# Side-chain replacements in a minibinder against a bacterial DUF4105 domain-containing protein

The binder covers a surface of this bacterial DUF4105 domain-containing protein that is made largely of loops. They expose leucine, isoleucine and proline side chains, with aromatic residues to one side and an acidic helix to the other.

Target: MYNDEALLVTYPDYPVNTDTFYGYTEMVGHAGVLLIKQSGLTKYYEFGRYDPAMNGVVRNKRIPNAVIGSNGKATPSSLKAILRKLSTQSGKNTRIRAAYFINMDFDKMLAYAITEQPQYSILSFNCGHYAQAVILKGNPNVDRPLIINPTPNNIVDEYIEEGNAEVLFSPTTGDITIGKGDESDAKE

Starting binder, 65 residues: MTIRERQEAVEIAILRRLKKMQKRYKKLLKKFNDPEPKKIIKEEFQEGFEEFVEEIRKKFYDDFF

In silico complex, binder last:
């Protein structure tokens, strides 16, 4: 039953340094995938070139579980706590922009997220492609935009343009915004 | 300059072209209001683009044997 959620997370202001060769994860931006089970169990995974081997490594982060509200979705306050941790732990204290996916299968996403991944590729399998691949395992009916610009920020932008709700988090103000405009969680 | 550093330089150059192609593609789609021409353009562009990306990937990432 597809009752779970996911966020395809990007850090739009993530510092990028194209003049250095000792780390590829900073050349195109940064992204990860947040998985939220209907029970509240929450996991985060990201994929990057964190060492000279250049193969790519999946990493997780220790984050709090979501609290599931009466509408069956993570409450904005619990999601804010999670995104604050991610901004610090993965986003170098920069803001978060995410595409929000409902009707997901947490167990299928988790099973794929922790498997061995293809070789890291800036053009065809970067951290944004990994996060997308996890999302697509969670629901085969997700509408897939054409991704020409492979940067993680563009991947998230394309999925938001497909109609998935936008989630924004500011580490400076602590504010979270969910939905197209602000209507999806106004009743919370 | 290492093989890795040369591959990175090529990938960055290709990335810059892909960013420009993305903008042109979006601009082209905006010229059509009807869903049928948009669908045709997307399907034709997607098939050709996927082949192009796969060819680039094979040329730059299949060097490990």
């Amino acid at each position: 039953m597809y009752n779970d959620e996911a966020l395809l997370v990007t850090y739009p202001d993530y510092p990028v340094n194209t003049d250095t060769f000792y780390g590829y994860t900073e050349m195109v931006g940064h992204a990860g995938v947040l998985l939220i089970k209907q029970s509240g169990l929450t996991k985060y995974y990201e994929f990057g070139r964190y060492d000279p081997a250049m193969n790519g490594v999946v990493r997780n982060k220790r984050i709090p579980n979501a609290v599931i509200g009466s509408n069956g979705k993570a409450t904005p306050s619990s999601l804010k706590a999670i995104l604050r941790k991610l901004s610090t732990q993965s986003g170098k204290n920069t803001r978060i922009r995410a595409a929000y996916f409902i009707n997901m299968d947490f167990d299928k996403m988790l099973a794929y997220a922790i498997t061995e991944q293809p070789q890291y590729s800036i053009l065809s399998f970067n951290c944004g492609h990994y996060a997308q691949a996890v999302i697509l395992k969670g629901n085969p009916n997700v509408d897939r935009p054409l991704i020409i610009n492979p940067t993680p920020n563009n991947i998230v932008d394309e999925y938001i343009e497909e109609g998935n709700a936008e989630v924004l988090f500011s580490p400076t103000t602590g504010d979270i915004t969910i939905g197209k405009g602000d209507e999806s969680d106004a009743k919370e | 300059m290492t093989i890795r550093e040369r591959q990175e330089a090529v990938e960055i150059a290709i990335l810059r072209r892909l960013k420009k192609m993305q903008k042109r593609y979006k601009k082209l789609l905006k010229k059509f209001n009807d869903p049928e021409p948009k669908k045709i353009i997307k399907e034709e562009f997607q098939e050709g683009f996927e082949e192009f990306v796969e060819e680039i990937r094979k040329k730059f990432y299949d060097d490990f044997f």

All structures and binding outcomes here are computed predictions, not laboratory measurements.

The binder's first helix lays E11 and I14 against target L123, L15 and L18 against target P150, and Y25 against target L146 and I148. Binder Q22 and K26 supply polar contacts, while F45, Q46 and F49 on the second helix also cover the target's L146/I148 patch. This is the initial working design, and each variant is compared with the working design of the moment.

1. With K19H and K42E, predicted binding is greatly diminished. The two binder lysines only graze the target, K19 at N149 and T151, and K42 at L146 and E162. The variant has no reliable placement. A glutamate near target E162 could be repelled, but the two replacements are not separated here.

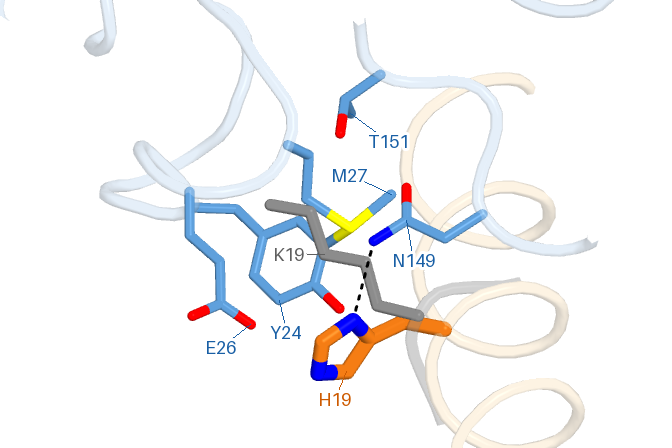
K19H near target N149 and T151, with the old side chain gray, the new one orange and target residues blue. In every panel, a dashed line is a polar contact in that particular model; only those that persist from model to model count as bonds in the text.

2. E11Y with Q22F is predicted to reduce affinity sharply. Binder E11 rests on target I122 and L123, while Q22 hydrogen-bonds to target N154, E158 and the backbone of I148 and N149. Phenylalanine cannot make those bonds, which may be part of why no dependable pose emerges.

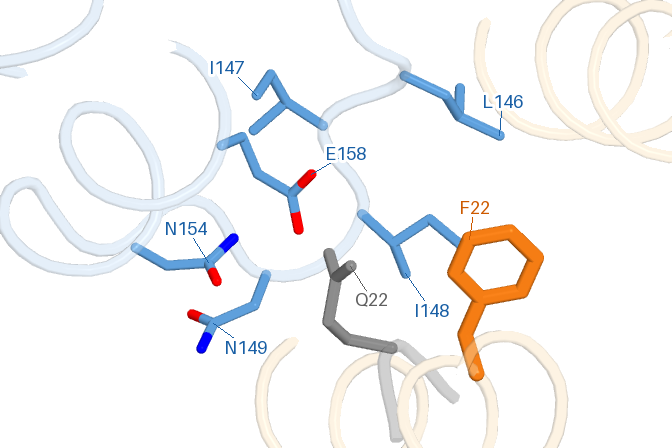
Q22F laid onto the earlier pose, near target I148, N149, N154 and E158.

3. Modelled binding with E8R and Q22Y trails the working design by far. Binder E8 originally lies against target F21 and Y24, and the variant cannot be placed with confidence. Tyrosine's rigid ring may be unable to reproduce the bonds of glutamine's amide, though E8R could also be responsible.

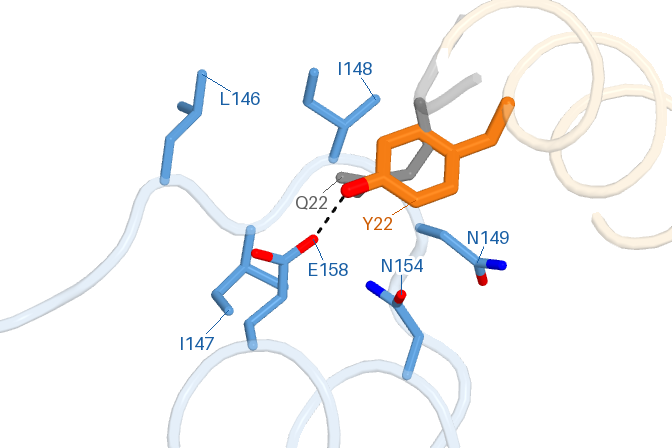
Q22Y beside target I148, N149, N154 and E158.

4. The expected effect of R4Q and K26I on affinity is detrimental. Binder R4 gives up its contact with target M54, K26 loses its salt bridges to target E158 and E161, and neither new residue makes a steady contact. Binder E8 also leaves target F21 and Y24. Lost charge pairing is a plausible cause, but is not isolated.

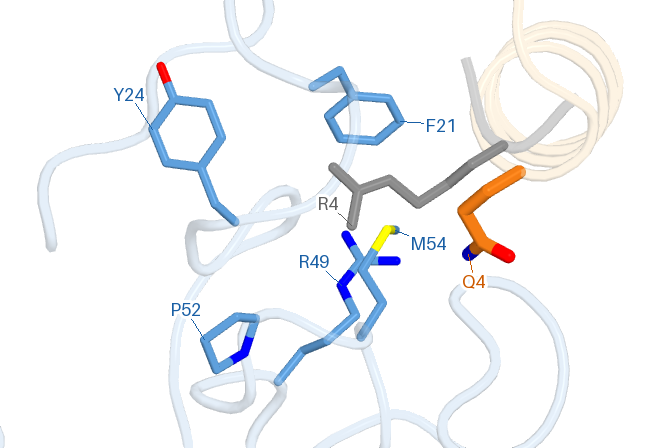
R4Q with target F21, Y24, P52 and M54.

5. Following Q22F and K42H, the modelled complex is much less stable. The binder again loses the amide at position 22, this time along with a peripheral lysine near target L146 and E162, and no trustworthy pose results. Suspicion falls on the aromatic ring, although it has always come with a second replacement.

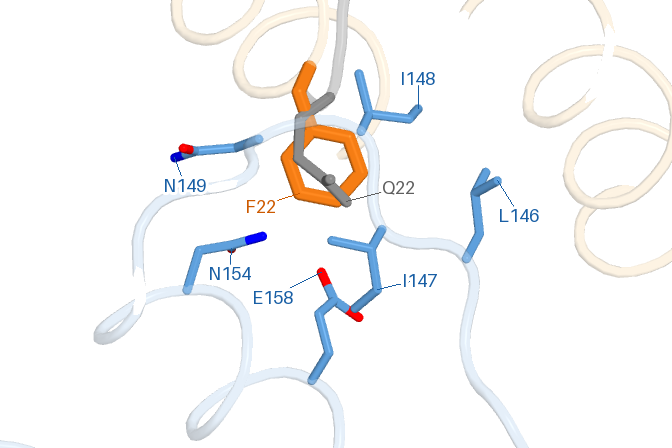
Q22F beside target L146, I148, N149 and N154.

6. In the presence of R4E and Q22E, predicted binding appears essentially unaffected. Binder E22 keeps the packing against target I148 and N149 and a hydrogen bond to N154, despite the like charge of target E158 nearby. Binder E4 only brushes target P52 and A53. Retaining glutamine's shape may be enough here.

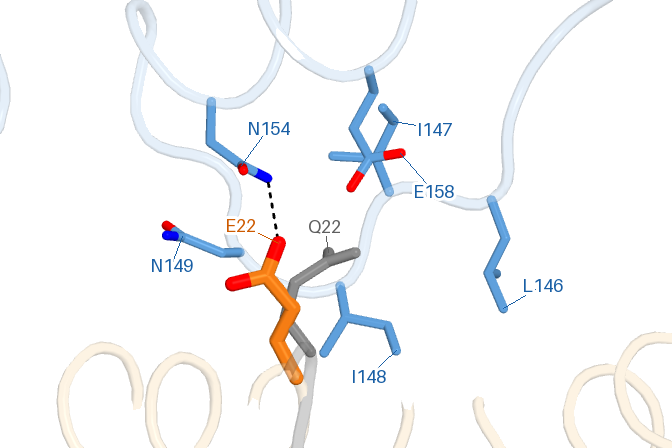
Q22E among target I148, N149, N154 and E158.

7. R4L is computed to be an affinity-neutral change. The binder's contact with target M54 disappears, and the leucine finds no lasting partner. This suggests that the arginine contributes little, and points toward K26I as the costlier replacement in variant 4.

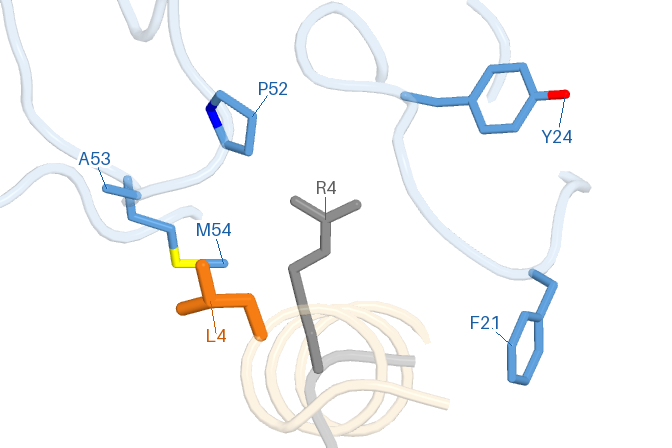
R4L near target P52, A53 and M54.

8. Predicted binding with Q22N and K27S surpasses that of the working design. Binder N22, one methylene shorter, still sits against target I148 and N149 but makes none of glutamine's hydrogen bonds. Position 27 has no steady target contact before or after. The smaller amide may fit the loop more easily, and binder K42 now meets target L146, but neither replacement can take sole credit. Both enter the working design.

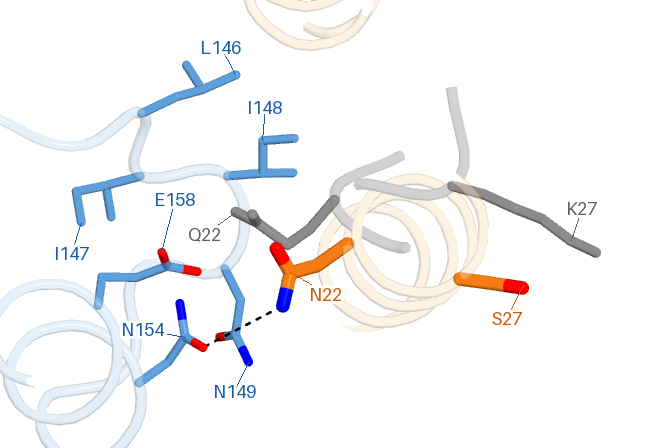
Q22N and K27S, with target I148, N149, N154 and E158.

9. The expected effect of N22V is strongly detrimental. Where asparagine nestles against target I148 and N149, valine leaves the binder without a credible pose. Small size is evidently not sufficient. Valine is nonpolar and branches next to the backbone, and either property could be the trouble.

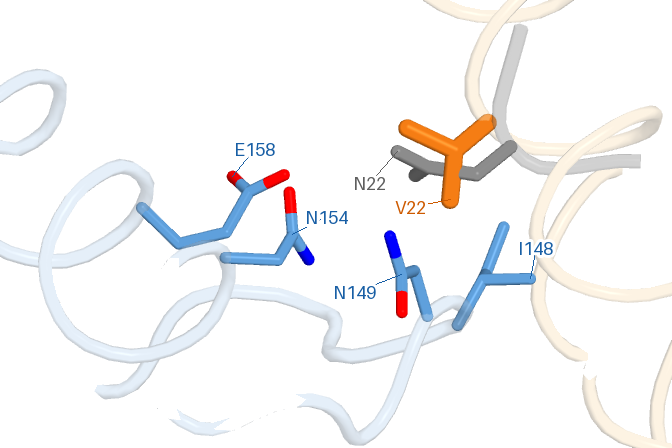
N22V laid onto the earlier pose, near target I148 and N149.

10. Following K58D, the complex is predicted to be more stable. Neither residue at this second-helix position makes steady contact with the target, but the binder's terminal F64 and F65 now settle onto target L123. Hydrogen bonds from binder R4 and E11 to target P52 and S121, respectively, are lost. The charge reversal may act indirectly, by repositioning the tail over a hydrophobic side chain. K58D joins the working design.

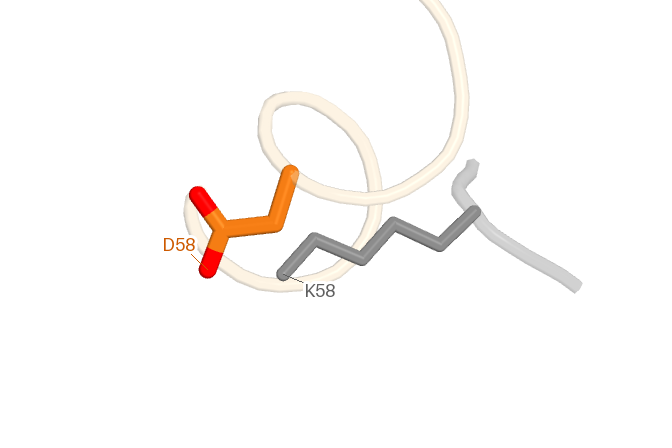
K58D with the old binder laid onto the new pose, and no target residue near enough to draw.

11. With Q46E, modelled binding is diminished. Binder position 46 touches target L146 either way, so the local contact does not explain the result. Farther off, binder F64 and F65 leave target L123 and binder E8 leaves target Y24, suggesting that the added charge alters how the binder sits.

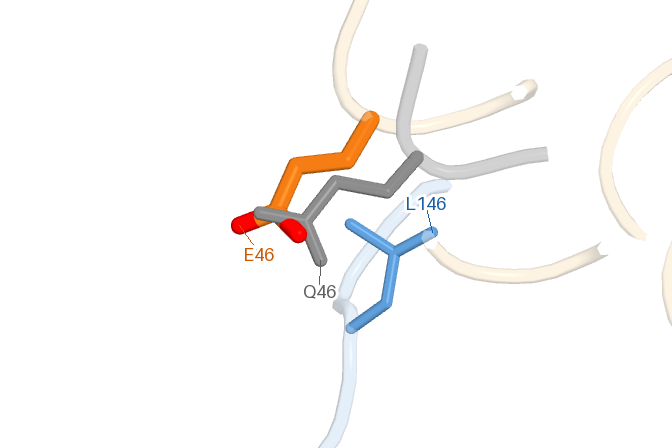
Q46E beside target L146.

12. F64L is predicted to be neutral for affinity. In the binder's tail, ring packing against target L123 gives way to a backbone hydrogen bond with target S121. Binder F65 stays on L123, so one ring there may suffice. The working design keeps F64.

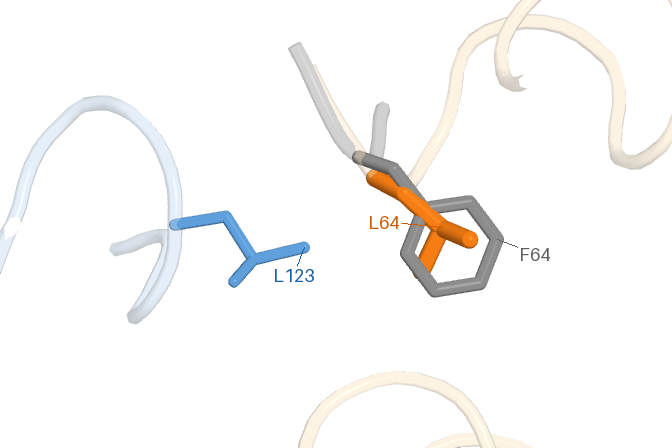
F64L beside target L123.

13. Computed binding with M21L and Q46E falls behind the working design. Binder L21 contacts target I148 as methionine does, and E46 still meets target L146, but the tail phenylalanines again come off target L123. This resembles Q46E alone, so M21L offers no evident rescue.

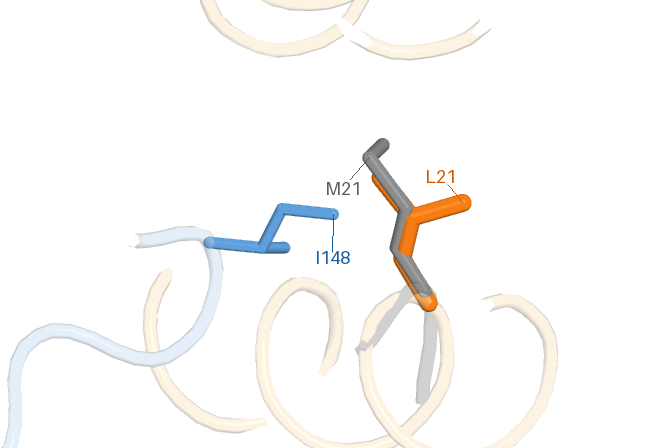
M21L beside target I148.

14. The predicted effect of L18I is severely detrimental. Binder L18 spans target I148 and P150, whereas isoleucine reaches only I148, and the tail's contacts with target L123 also go. The two isomers are similarly hydrophobic, so the position of the branch probably matters.

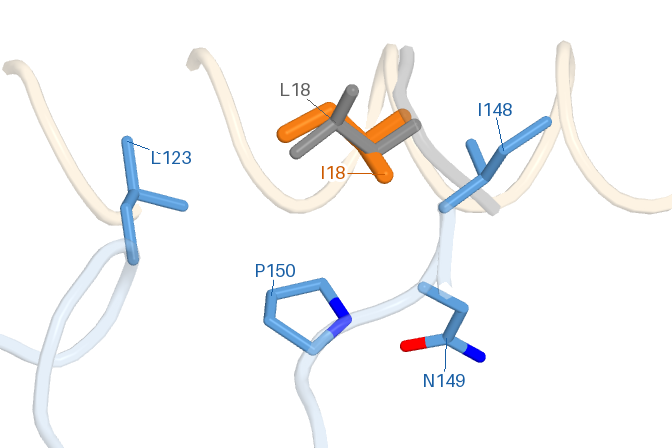
L18I with target L123, I148 and P150.

15. Following K19E, the modelled complex is about equally stable. Lysine and glutamate both merely skim target N149 and T151, consistent with an edge position that is indifferent to charge. That makes K42E the likelier culprit in variant 1, although histidine at 19 is not tested alone. The working design retains K19.

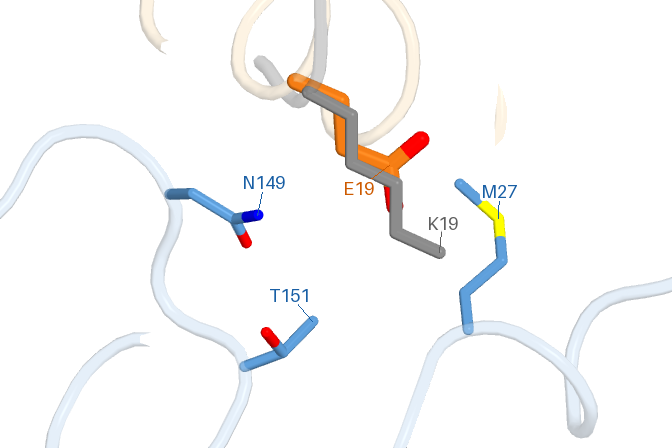
K19E near target M27, N149 and T151.

16. In the presence of L15K, predicted binding is drastically diminished. Binder L15 lies against target L123 and P150, and the lysine variant has no convincing pose. The likely cost is stripping water from a charged group between two nonpolar side chains.

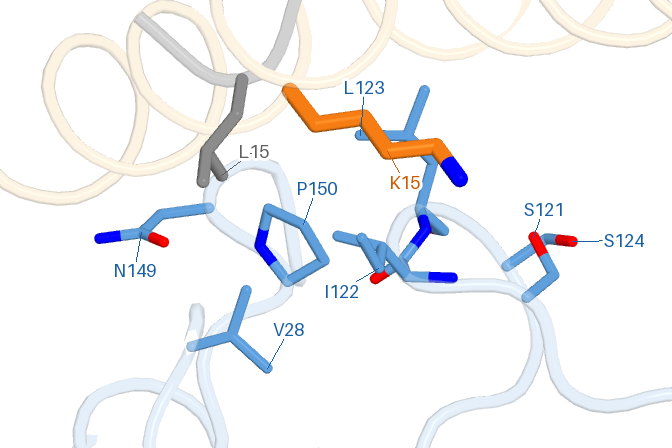
L15K laid onto the earlier pose, near target I122, L123 and P150.

17. L15V is computed to be an affinity-reducing change. Valine still touches target L123 and P150, but the binder shifts and its tail loses L123. New hydrogen bonds from binder R4 to target N55, and from binder E11 to target S121 and I122, do not compensate. Position 15 seems to need leucine's reach as well as its nonpolar character.

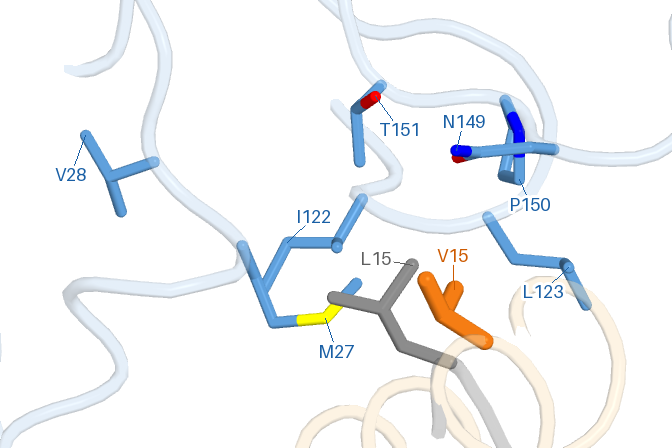
L15V with target M27, L123 and P150.

18. Predicted binding by the N22R variant falls far short of the working design. Arginine keeps the contacts with target I148 and N149 and adds a hydrogen bond to target N154 and salt bridges to D157 and E158. These favorable-looking contacts do not explain the outcome, though confining a long, charged side chain may carry its own cost.

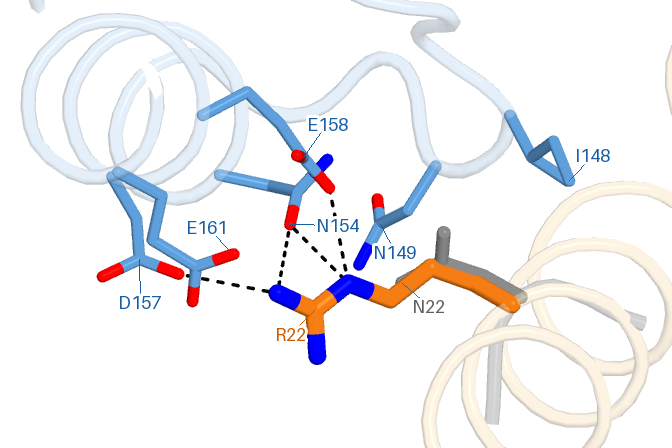
N22R among target I148, N154, D157 and E158.

The best design overall is variant 10, carrying Q22N, K27S and K58D. Its predicted binding is far better than that of the starting binder, and its interface is modelled with confidence.

Final binder: MTIRERQEAVEIAILRRLKKMNKRYKSLLKKFNDPEPKKIIKEEFQEGFEEFVEEIRDKFYDDFF

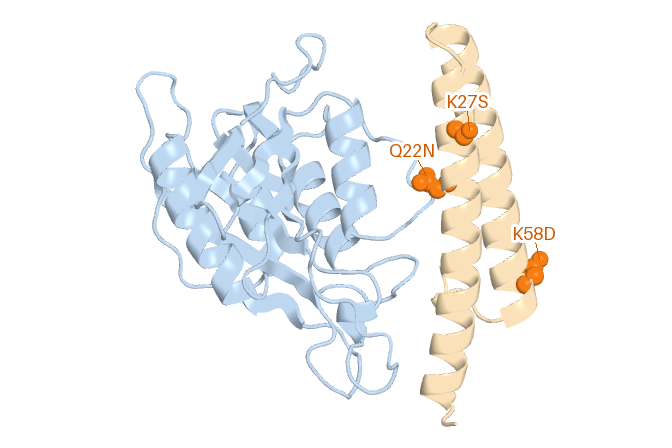
The final complex, with the target pale blue, the binder pale orange and side chains that differ from the start as orange spheres.

For this target, the predictions favor closely fitted hydrophobic cover over L123, P150, I148 and L146. Binder positions 15 and 18 do best with leucine, while M21, Y25, F45 and F49 surround target I148. Tail packing on target L123 appears alongside D58 and disappears in several weaker variants, although position 64 tolerates leucine.

At binder position 22, the predictions favor a modest polar side chain, with asparagine best when accompanied by S27. They also favor neutral glutamine at 46 and, less certainly, lysines at 26 and 42 near the target's acidic helix. Positions 4 and 19 look permissive. The replacements to avoid are lysine or valine at 15, isoleucine at 18, glutamate at 46, and valine, arginine or probably an aromatic ring at 22.